# Mutating a nanobody against a PilZ domain-containing protein

## The starting design

The starting design is a 113-residue nanobody that sits against exposed strands of a PilZ domain-containing protein from an Acidobacteriota bacterium. All structures and binding effects here are computed estimates, not measurements.

Target: MQLPEYGEWNDPISTRRSKRIETDVLIEVRGEDFAYAGETVRVSLHGALIRTSAPLQLGTPVTVYVHRTGKSAQAHIVSVVHDTGSRYGIELDHPSNIWGVTATPVDWKVC

Starting nanobody: DVQLQASGGGSVQAGGSLRLSCVASQNVFYNGGSGWYRQVPGSQRERVALIFLNSADYAGSVEGRFTISRDNAKNSIYLQMNNLKPEDSAVYYCRALGRGEYWGQGTQVTVSS

Predicted starting complex, target first:
Amino acid sequence: MQLPEYGEWNDPISTRRSKRIETDVLIEVRGEDFAYAGETVRVSLHGALIRTSAPLQLGTPVTVYVHRTGKSAQAHIVSVVHDTGSRYGIELDHPSNIWGVTATPVDWKVC
Amino acid sequence: DVQLQASGGGSVQAGGSLRLSCVASQNVFYNGGSGWYRQVPGSQRERVALIFLNSADYAGSVEGRFTISRDNAKNSIYLQMNNLKPEDSAVYYCRALGRGEYWGQGTQVTVSS
């Protein structure tokens, strides 16, 4: 059964831009004056649900660095999940497989 | 101001073991990210092992041989290095990431054939 990416979040039709894969990959979340560690919970070509101790707000621009792949991308916070700790939905400014998913879903095509 | 002190380096023969320690002056490892990096002169520092909460990640070259751990009561992280190889020779640095980035001074590991 396909569910919306985040619990009570009522996603619009466009939320199915790419299939989501559950994987935990260690990341860094960096902003203008901060750097925090984190991990992914679920990823897609367009973004991720992440867990981090960083106190992030909606719209905050961040750079996400993925340790396993060595890749970075610009992103911003699009949701805050309060029910299980410090989890955030992020959207990549440009869709990309920075996460290291090798058996990618068919709809993970950027170029 | 957070200070990290790395120790436990030394010289061993190939196949040997070492345990690195890194102690923090403050409780920086509990909810933050931390890990070990290494550097050979003339090269960039490279990731060795990372720990965040209960998850760990290892560089492919050390997976299965090295183990990172954290002791929150002692404000410390450790790197158990087994089956050491000459290519593991480097200066090893501990790092903490949370509100900022902090590095230890490094500890030399030398593995001879």

Residues are numbered sequentially along each chain, without an antibody numbering scheme. The binder's CDR2 and CDR3 loops lie across the target strand from Ala35 to Glu39 and reach the neighboring target residues Leu26, Glu28, Arg30, Arg51 and His67. Binder Arg47, in the framework, also meets target His67.

Each mutant is made from, and compared with, the baseline: the best design so far.

## G33L

Binder Gly33, in CDR1, only grazes target Ala37. Introduced into the baseline, G33L produces a large predicted loss in binding. The mutant has no reliably modelled position on the target. Glycine may be needed for its small size or its backbone flexibility.

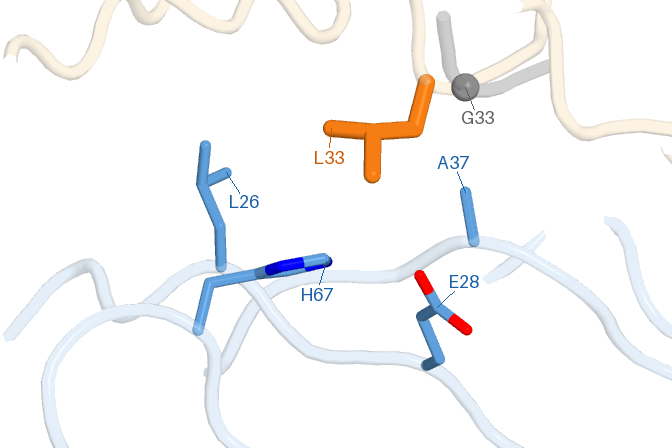
G33L near target Ala37 and His67, with the old residue in gray, the new side chain in orange and target residues in blue. The close-ups each come from a single predicted structure, whose polar contacts are dashed; only those that persist from model to model count as bonds in the text.

## G33R + R99P

Binder Gly33 lies beside target Ala37, while Arg99 in CDR3 rests on target Tyr36 and shares a backbone hydrogen bond with target Ala35. The binder bearing G33R + R99P is predicted to engage the target far less tightly than the baseline does. No convincing complex emerges. Arginine could crowd position 33, and proline, which restricts the backbone and lacks an amide hydrogen, could disturb strand pairing.

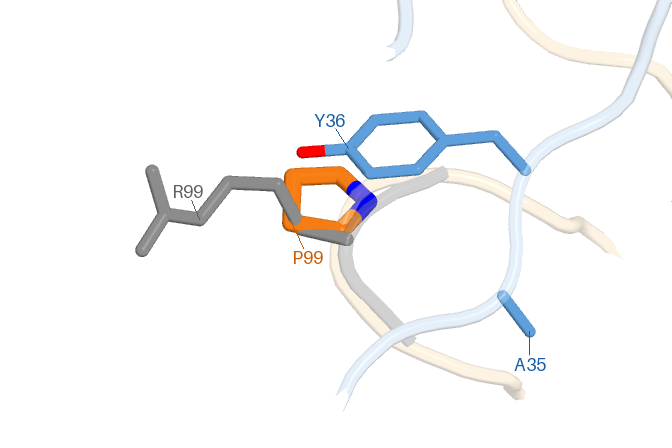
R99P, laid onto the earlier design's pose, beside target Ala35 and Tyr36.

## F52L

Binder Phe52, in CDR2, covers target Ala37, Gly38 and Glu39. Predicted affinity after F52L is sharply reduced. The model cannot place the mutant with confidence. Because target Gly38 has no side chain, it leaves exposed backbone that a flat ring probably covers better than branched leucine.

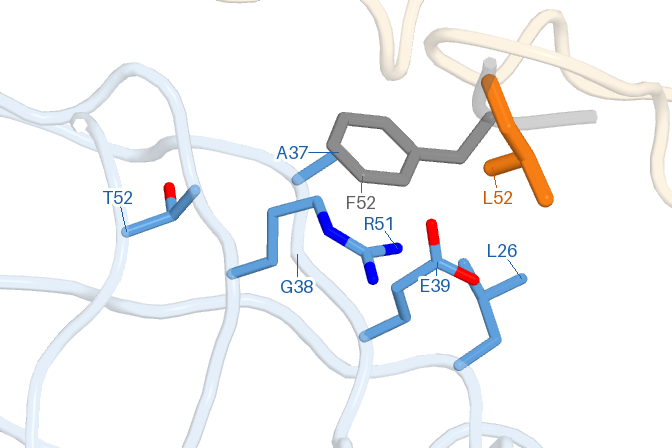
F52L beside target Ala37, Gly38 and Glu39.

## L53Q + R95Y

Binder Leu53 packs against target Arg51, and binder Arg95 forms a salt bridge with target Glu28 while lying near the like-charged target Arg30. Once L53Q + R95Y is introduced, the modelled binder becomes neither tighter nor weaker, so the baseline stays.

Gln53 keeps the packing, and Tyr95 hydrogen-bonds to Glu28. Binder Ser55 gains a hydrogen bond to target Asp24, and binder Gly100 a backbone one to target Ala35. These bonds, with less repulsion from Arg30, may offset the lost salt bridge.

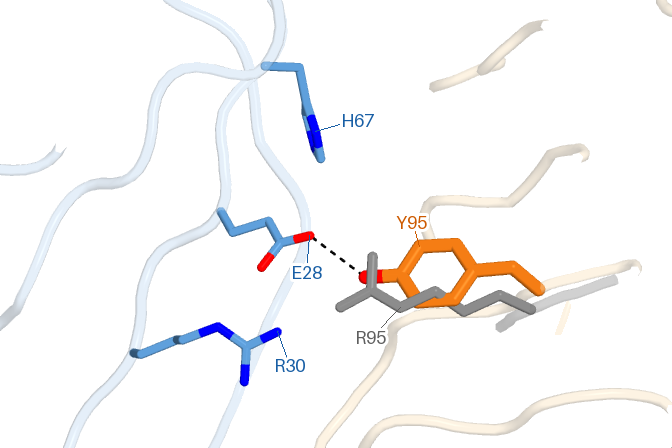
R95Y beside target Glu28 and Arg30.

## L53R + S55K

In CDR2, Leu53 leans on target Arg51 and Ser55 hydrogen-bonds to target Glu39. Introduced together, L53R + S55K produce a predicted gain in binding, and this mutant becomes the baseline.

Arg53 forms a salt bridge with Glu39 and still packs against Arg51, despite their like charges. Lys55 lies against target Asp24 and forms a salt bridge with it. Long, positive side chains plausibly suit this acidic patch, although neither mutation can be credited alone.

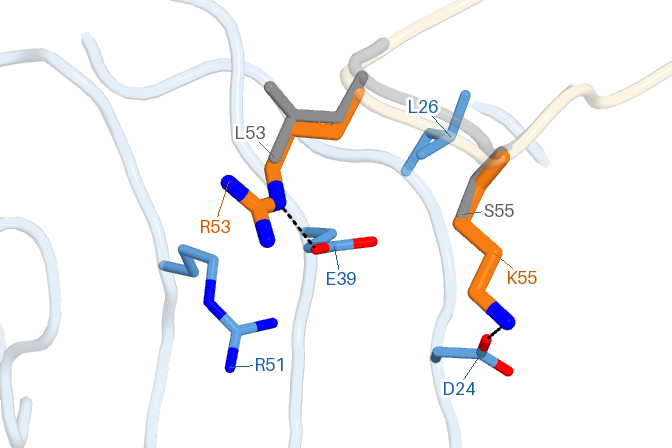
L53R + S55K among target Asp24, Leu26, Glu39 and Arg51.

## I51F + R99N

Binder Ile51 has no lasting target contact, whereas binder Arg99 pairs with the backbone of target Ala35 and packs against target Tyr36. The binder bearing I51F + R99N is expected to engage the target less tightly than the baseline does.

Phe51 just brushes target Ala37. Asn99 packs against and hydrogen-bonds to Tyr36, but loses the Ala35 bond. Binder Asn31, Gly32 and Arg47 gain contacts with target Ser53, Ala37 and His67, respectively. The lost pairing may outweigh these, or the bulkier Phe51 may shift the loops.

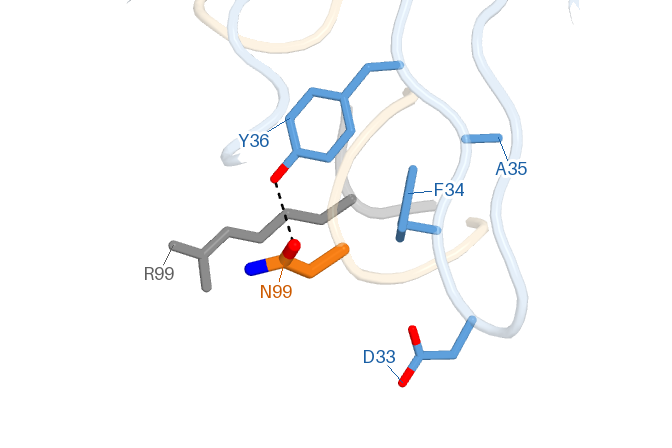
R99N beside target Ala35 and Tyr36.

## L50R + R53Y

Binder Leu50 contacts target His67, and binder Arg53 pairs with target Glu39 while resting on target Arg51. Computed affinity after L50R + R53Y is greatly reduced. The mutant finds no dependable pose. Tyrosine cannot keep the salt bridge, and a charge at position 50 may be costly to bury, but the two effects cannot be separated.

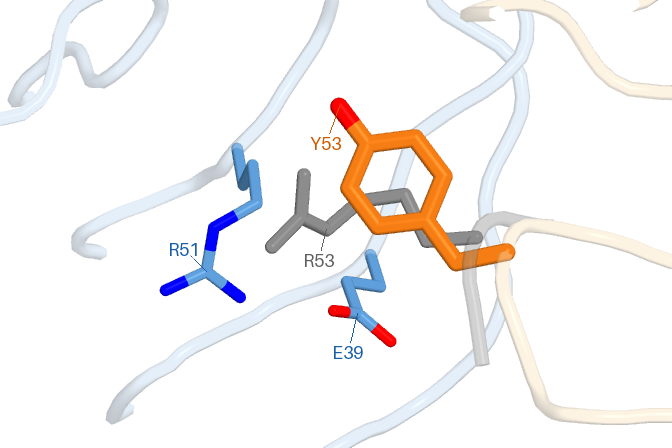
R53Y beside target Glu39 and Arg51.

## D57N + L97I

In the baseline, binder Asp57 packs against target Leu26 and forms a salt bridge with target Arg68. Binder Leu97 nestles among target Glu28, Ala35, Tyr36 and Ala37. Once D57N + L97I is introduced, the design becomes a much weaker binder in the prediction.

Neutral Asn57 still touches Leu26 but loses the salt bridge. Ile97, which branches closer to the backbone, loses only the Ala37 contact. Either seemingly conservative mutation could be responsible.

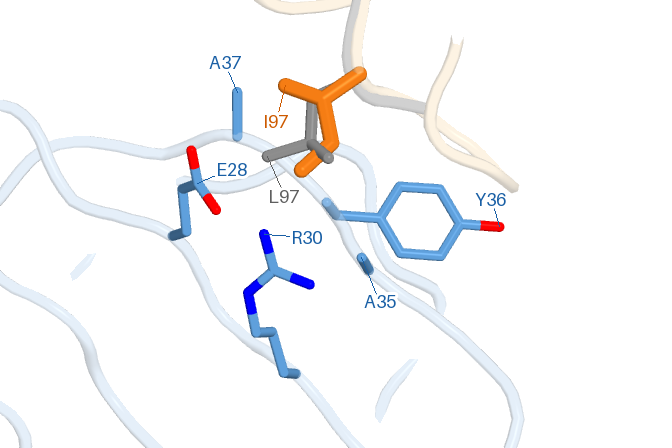
L97I among target Glu28, Ala35, Tyr36 and Ala37.

## E101D

Binder Glu101, in CDR3, forms a salt bridge with target Arg30. Introduced into the baseline, E101D produces no net change in predicted binding and is not kept. Asp101 makes the same bridge, suggesting that flexible arginine can accommodate a shorter partner.

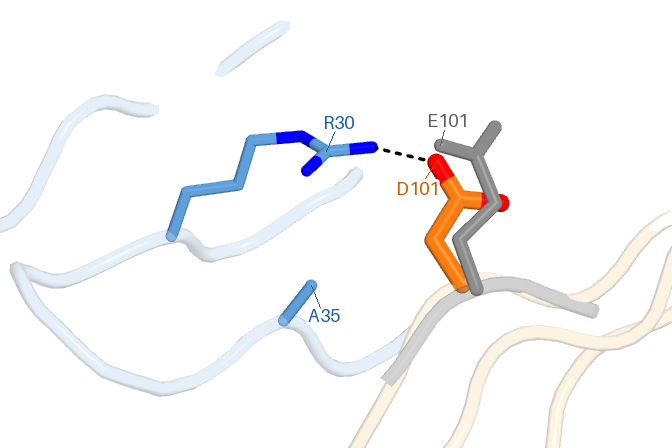
E101D near target Arg30 and Ala35.

## F52L + R53L

Binder Phe52 now spans target Leu26, Ala37, Gly38 and Glu39, and binder Arg53 contacts target Glu39 and Arg51. The binder bearing F52L + R53L is modelled as engaging the target far less tightly than the baseline does.

Leu52 reaches only Leu26 and Gly38, and Leu53 makes no lasting contact. F52L was very damaging alone, so the missing ring may explain much of this, with the lost Glu39 salt bridge perhaps adding to it.

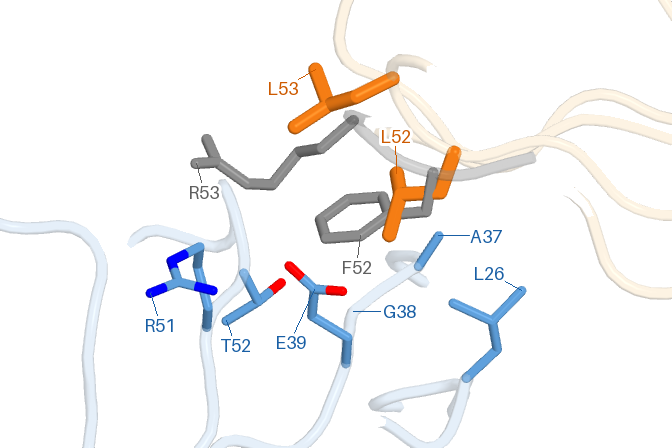
F52L + R53L near target Leu26, Gly38, Glu39 and Arg51.

## G98W

Binder Gly98, in CDR3, makes only glancing contact with target Ala35 and Tyr36. Predicted affinity after G98W is improved, and the mutant becomes the baseline. Trp98 packs against target Tyr36 and Ser53. Its broad indole ring probably buries surface that glycine left uncovered, a gain attributable to this single mutation.

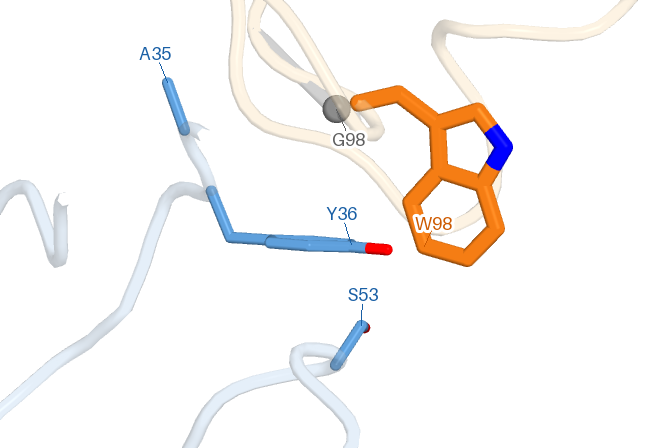
G98W beside target Ala35, Tyr36 and Ser53.

## G33N + G100S

Binder Gly33 skims target Ala37, and binder Gly100 shares a backbone hydrogen bond with target Ala35. Once G33N + G100S is introduced, the design is expected to become a far weaker binder.

Asn33 packs against Ala37 and hydrogen-bonds to target His67, but Ser100 hardly reaches Ala35. Binder Asn31 loses its backbone bond to target Ser53, and binder Asp57 loses both target Leu26 and Arg68. These scattered losses suggest that a side chain at position 33 displaces the binder, though G100S may contribute.

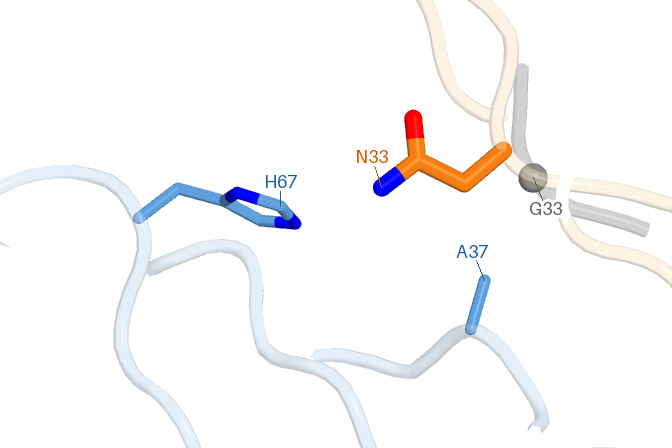
G33N beside target Ala37 and His67.

## K55R + W98G

Binder Lys55 now rests on target Asp24 and Leu26, and binder Trp98 on target Tyr36 and Ser53. Introduced together, K55R + W98G produce a loss in computed binding.

Arg55 packs against Asp24, hydrogen-bonds to its backbone and forms salt bridges with it and target Glu39, while approaching the like-charged target Arg68. Gly98 again only grazes target Ala35 and Tyr36. Reversing the favorable G98W probably explains the loss, leaving the value of Arg55 uncertain.

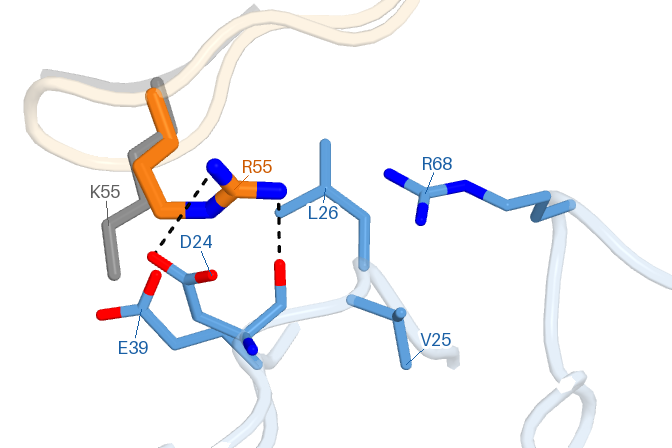
K55R among target Asp24, Leu26, Glu39 and Arg68.

## F52Y

The ring of binder Phe52 lies over target Leu26, Ala37, Gly38 and Glu39. The binder bearing F52Y is predicted to engage the target about as tightly as the baseline, which is retained. Tyr52 touches the same residues, so the ring appears to do the work and the hydroxyl to add little.

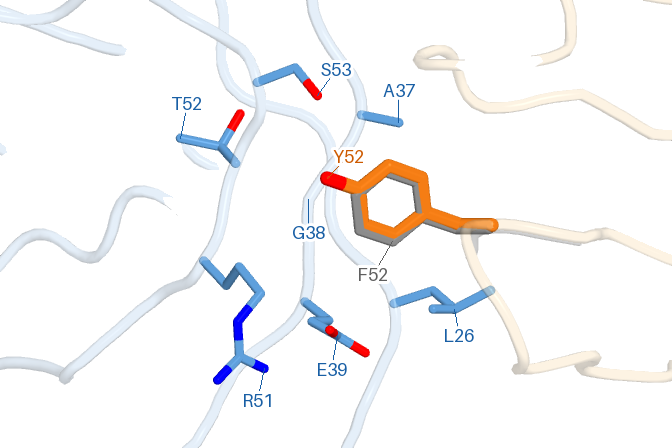
F52Y over target Leu26, Ala37, Gly38 and Glu39.

## E101D with Trp98 present

Binder Glu101 still pairs with target Arg30 in this baseline. Modelled affinity after E101D is essentially unchanged, and glutamate stays. Aspartate again preserves the salt bridge, so side-chain length seems to matter little here.

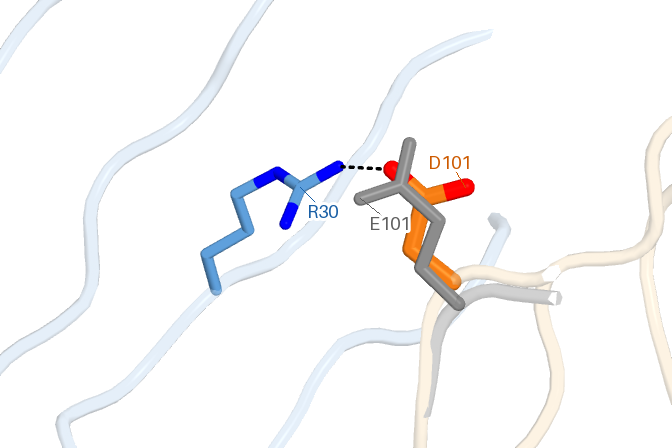
E101D beside target Arg30.

## S34A + G100R

Binder Ser34, in CDR1, has no persistent target contact, and binder Gly100 pairs with the backbone of target Ala35. Once S34A + G100R is introduced, the design becomes a tighter binder in the model and takes over as the baseline.

Ala34 also stays clear of the target, and Arg100 keeps the same backbone bond, so the contacts do not explain the gain. Either mutation might steady the binder's own conformation. Position 100 evidently does not require glycine.

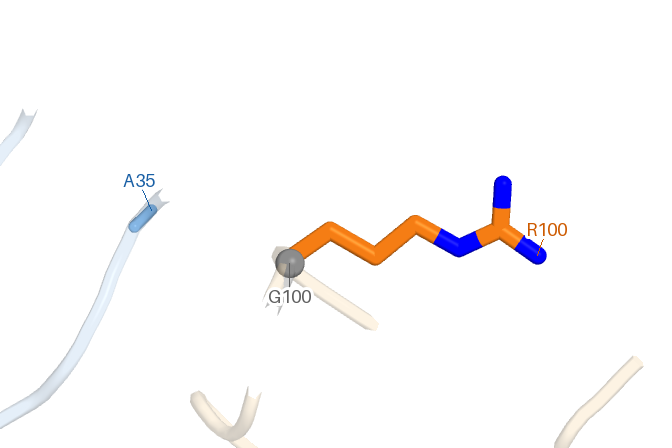
G100R beside target Ala35.

## F52W

Binder Phe52 continues to cover target Leu26, Ala37, Gly38 and Glu39. Introduced into the baseline, F52W produces no net change in expected binding and is not adopted. Trp52 keeps those contacts and extends to target Arg51 and Thr52, but binder Arg53 loses its salt bridge with Glu39. The gain and loss may cancel.

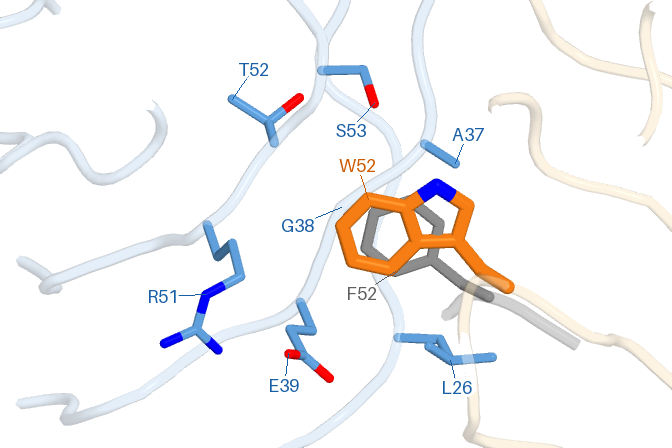
F52W near target Gly38, Glu39, Arg51 and Thr52.

## G33Y + L97Y

Binder Gly33 lightly touches target Ala37, and binder Leu97 fits among target Glu28, Ala35, Tyr36 and Ala37. The binder bearing G33Y + L97Y is predicted to engage the target far less tightly than the baseline does. No trustworthy pose is found. Both rings would sit near Ala37, where room is probably limited, although replacing Gly33 may be enough to explain the result.

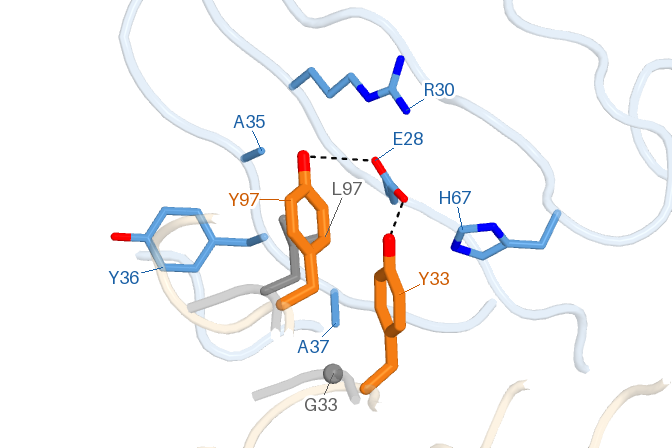
G33Y + L97Y near target Glu28, Ala35, Tyr36, Ala37 and His67.

## The resulting design

The best design carries S34A + L53R + S55K + G98W + G100R. It is predicted to bind far better than the starting design, and its interface is modelled with confidence.

Final nanobody: DVQLQASGGGSVQAGGSLRLSCVASQNVFYNGGAGWYRQVPGSQRERVALIFRNKADYAGSVEGRFTISRDNAKNSIYLQMNNLKPEDSAVYYCRALWRREYWGQGTQVTVSS

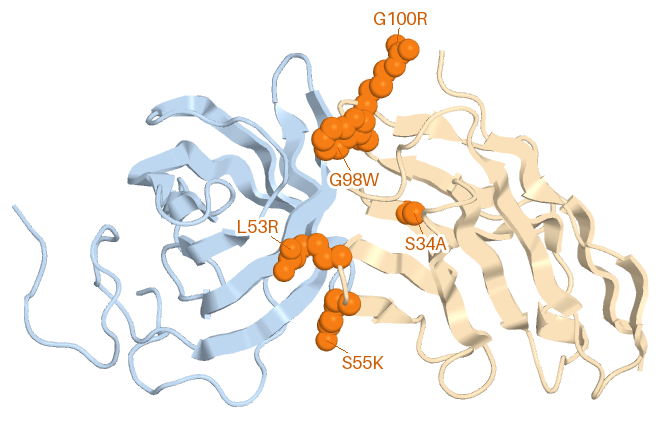
The final complex, with the target in pale blue, the binder in pale orange and side chains that differ from the start as orange spheres.

## What the predictions favor

The predictions favor a binder that covers the target strand from Ala35 to Glu39. Binder position 52 needs an aromatic ring over target Gly38, with phenylalanine, tyrosine and tryptophan serving about equally. Trp98 adds packing against target Tyr36 and Ser53, Leu97 fits beside target Ala37, and the backbone at binder positions 99 and 100 pairs with target Ala35. Binder Leu50 rests on target Leu26 and His67.

Around this core, the favored design matches charges: binder Arg53 with target Glu39, Asp57 with target Arg68, and Arg95 with target Glu28, while Lys55 packs by target Asp24 and Leu26. Either acidic residue is tolerated at binder position 101, whose salt bridge is absent from the final interface. Binder Ala34 and Arg100 are favored as a pair, for unclear reasons.

The clearest things to avoid are leucine at binder position 52 and replacement of binder Gly33, since every mutant with a side chain there fares far worse in the predictions. Replacing binder Leu50, Asp57, Leu97 or Arg99 also calls for caution, although that evidence comes only from double mutants.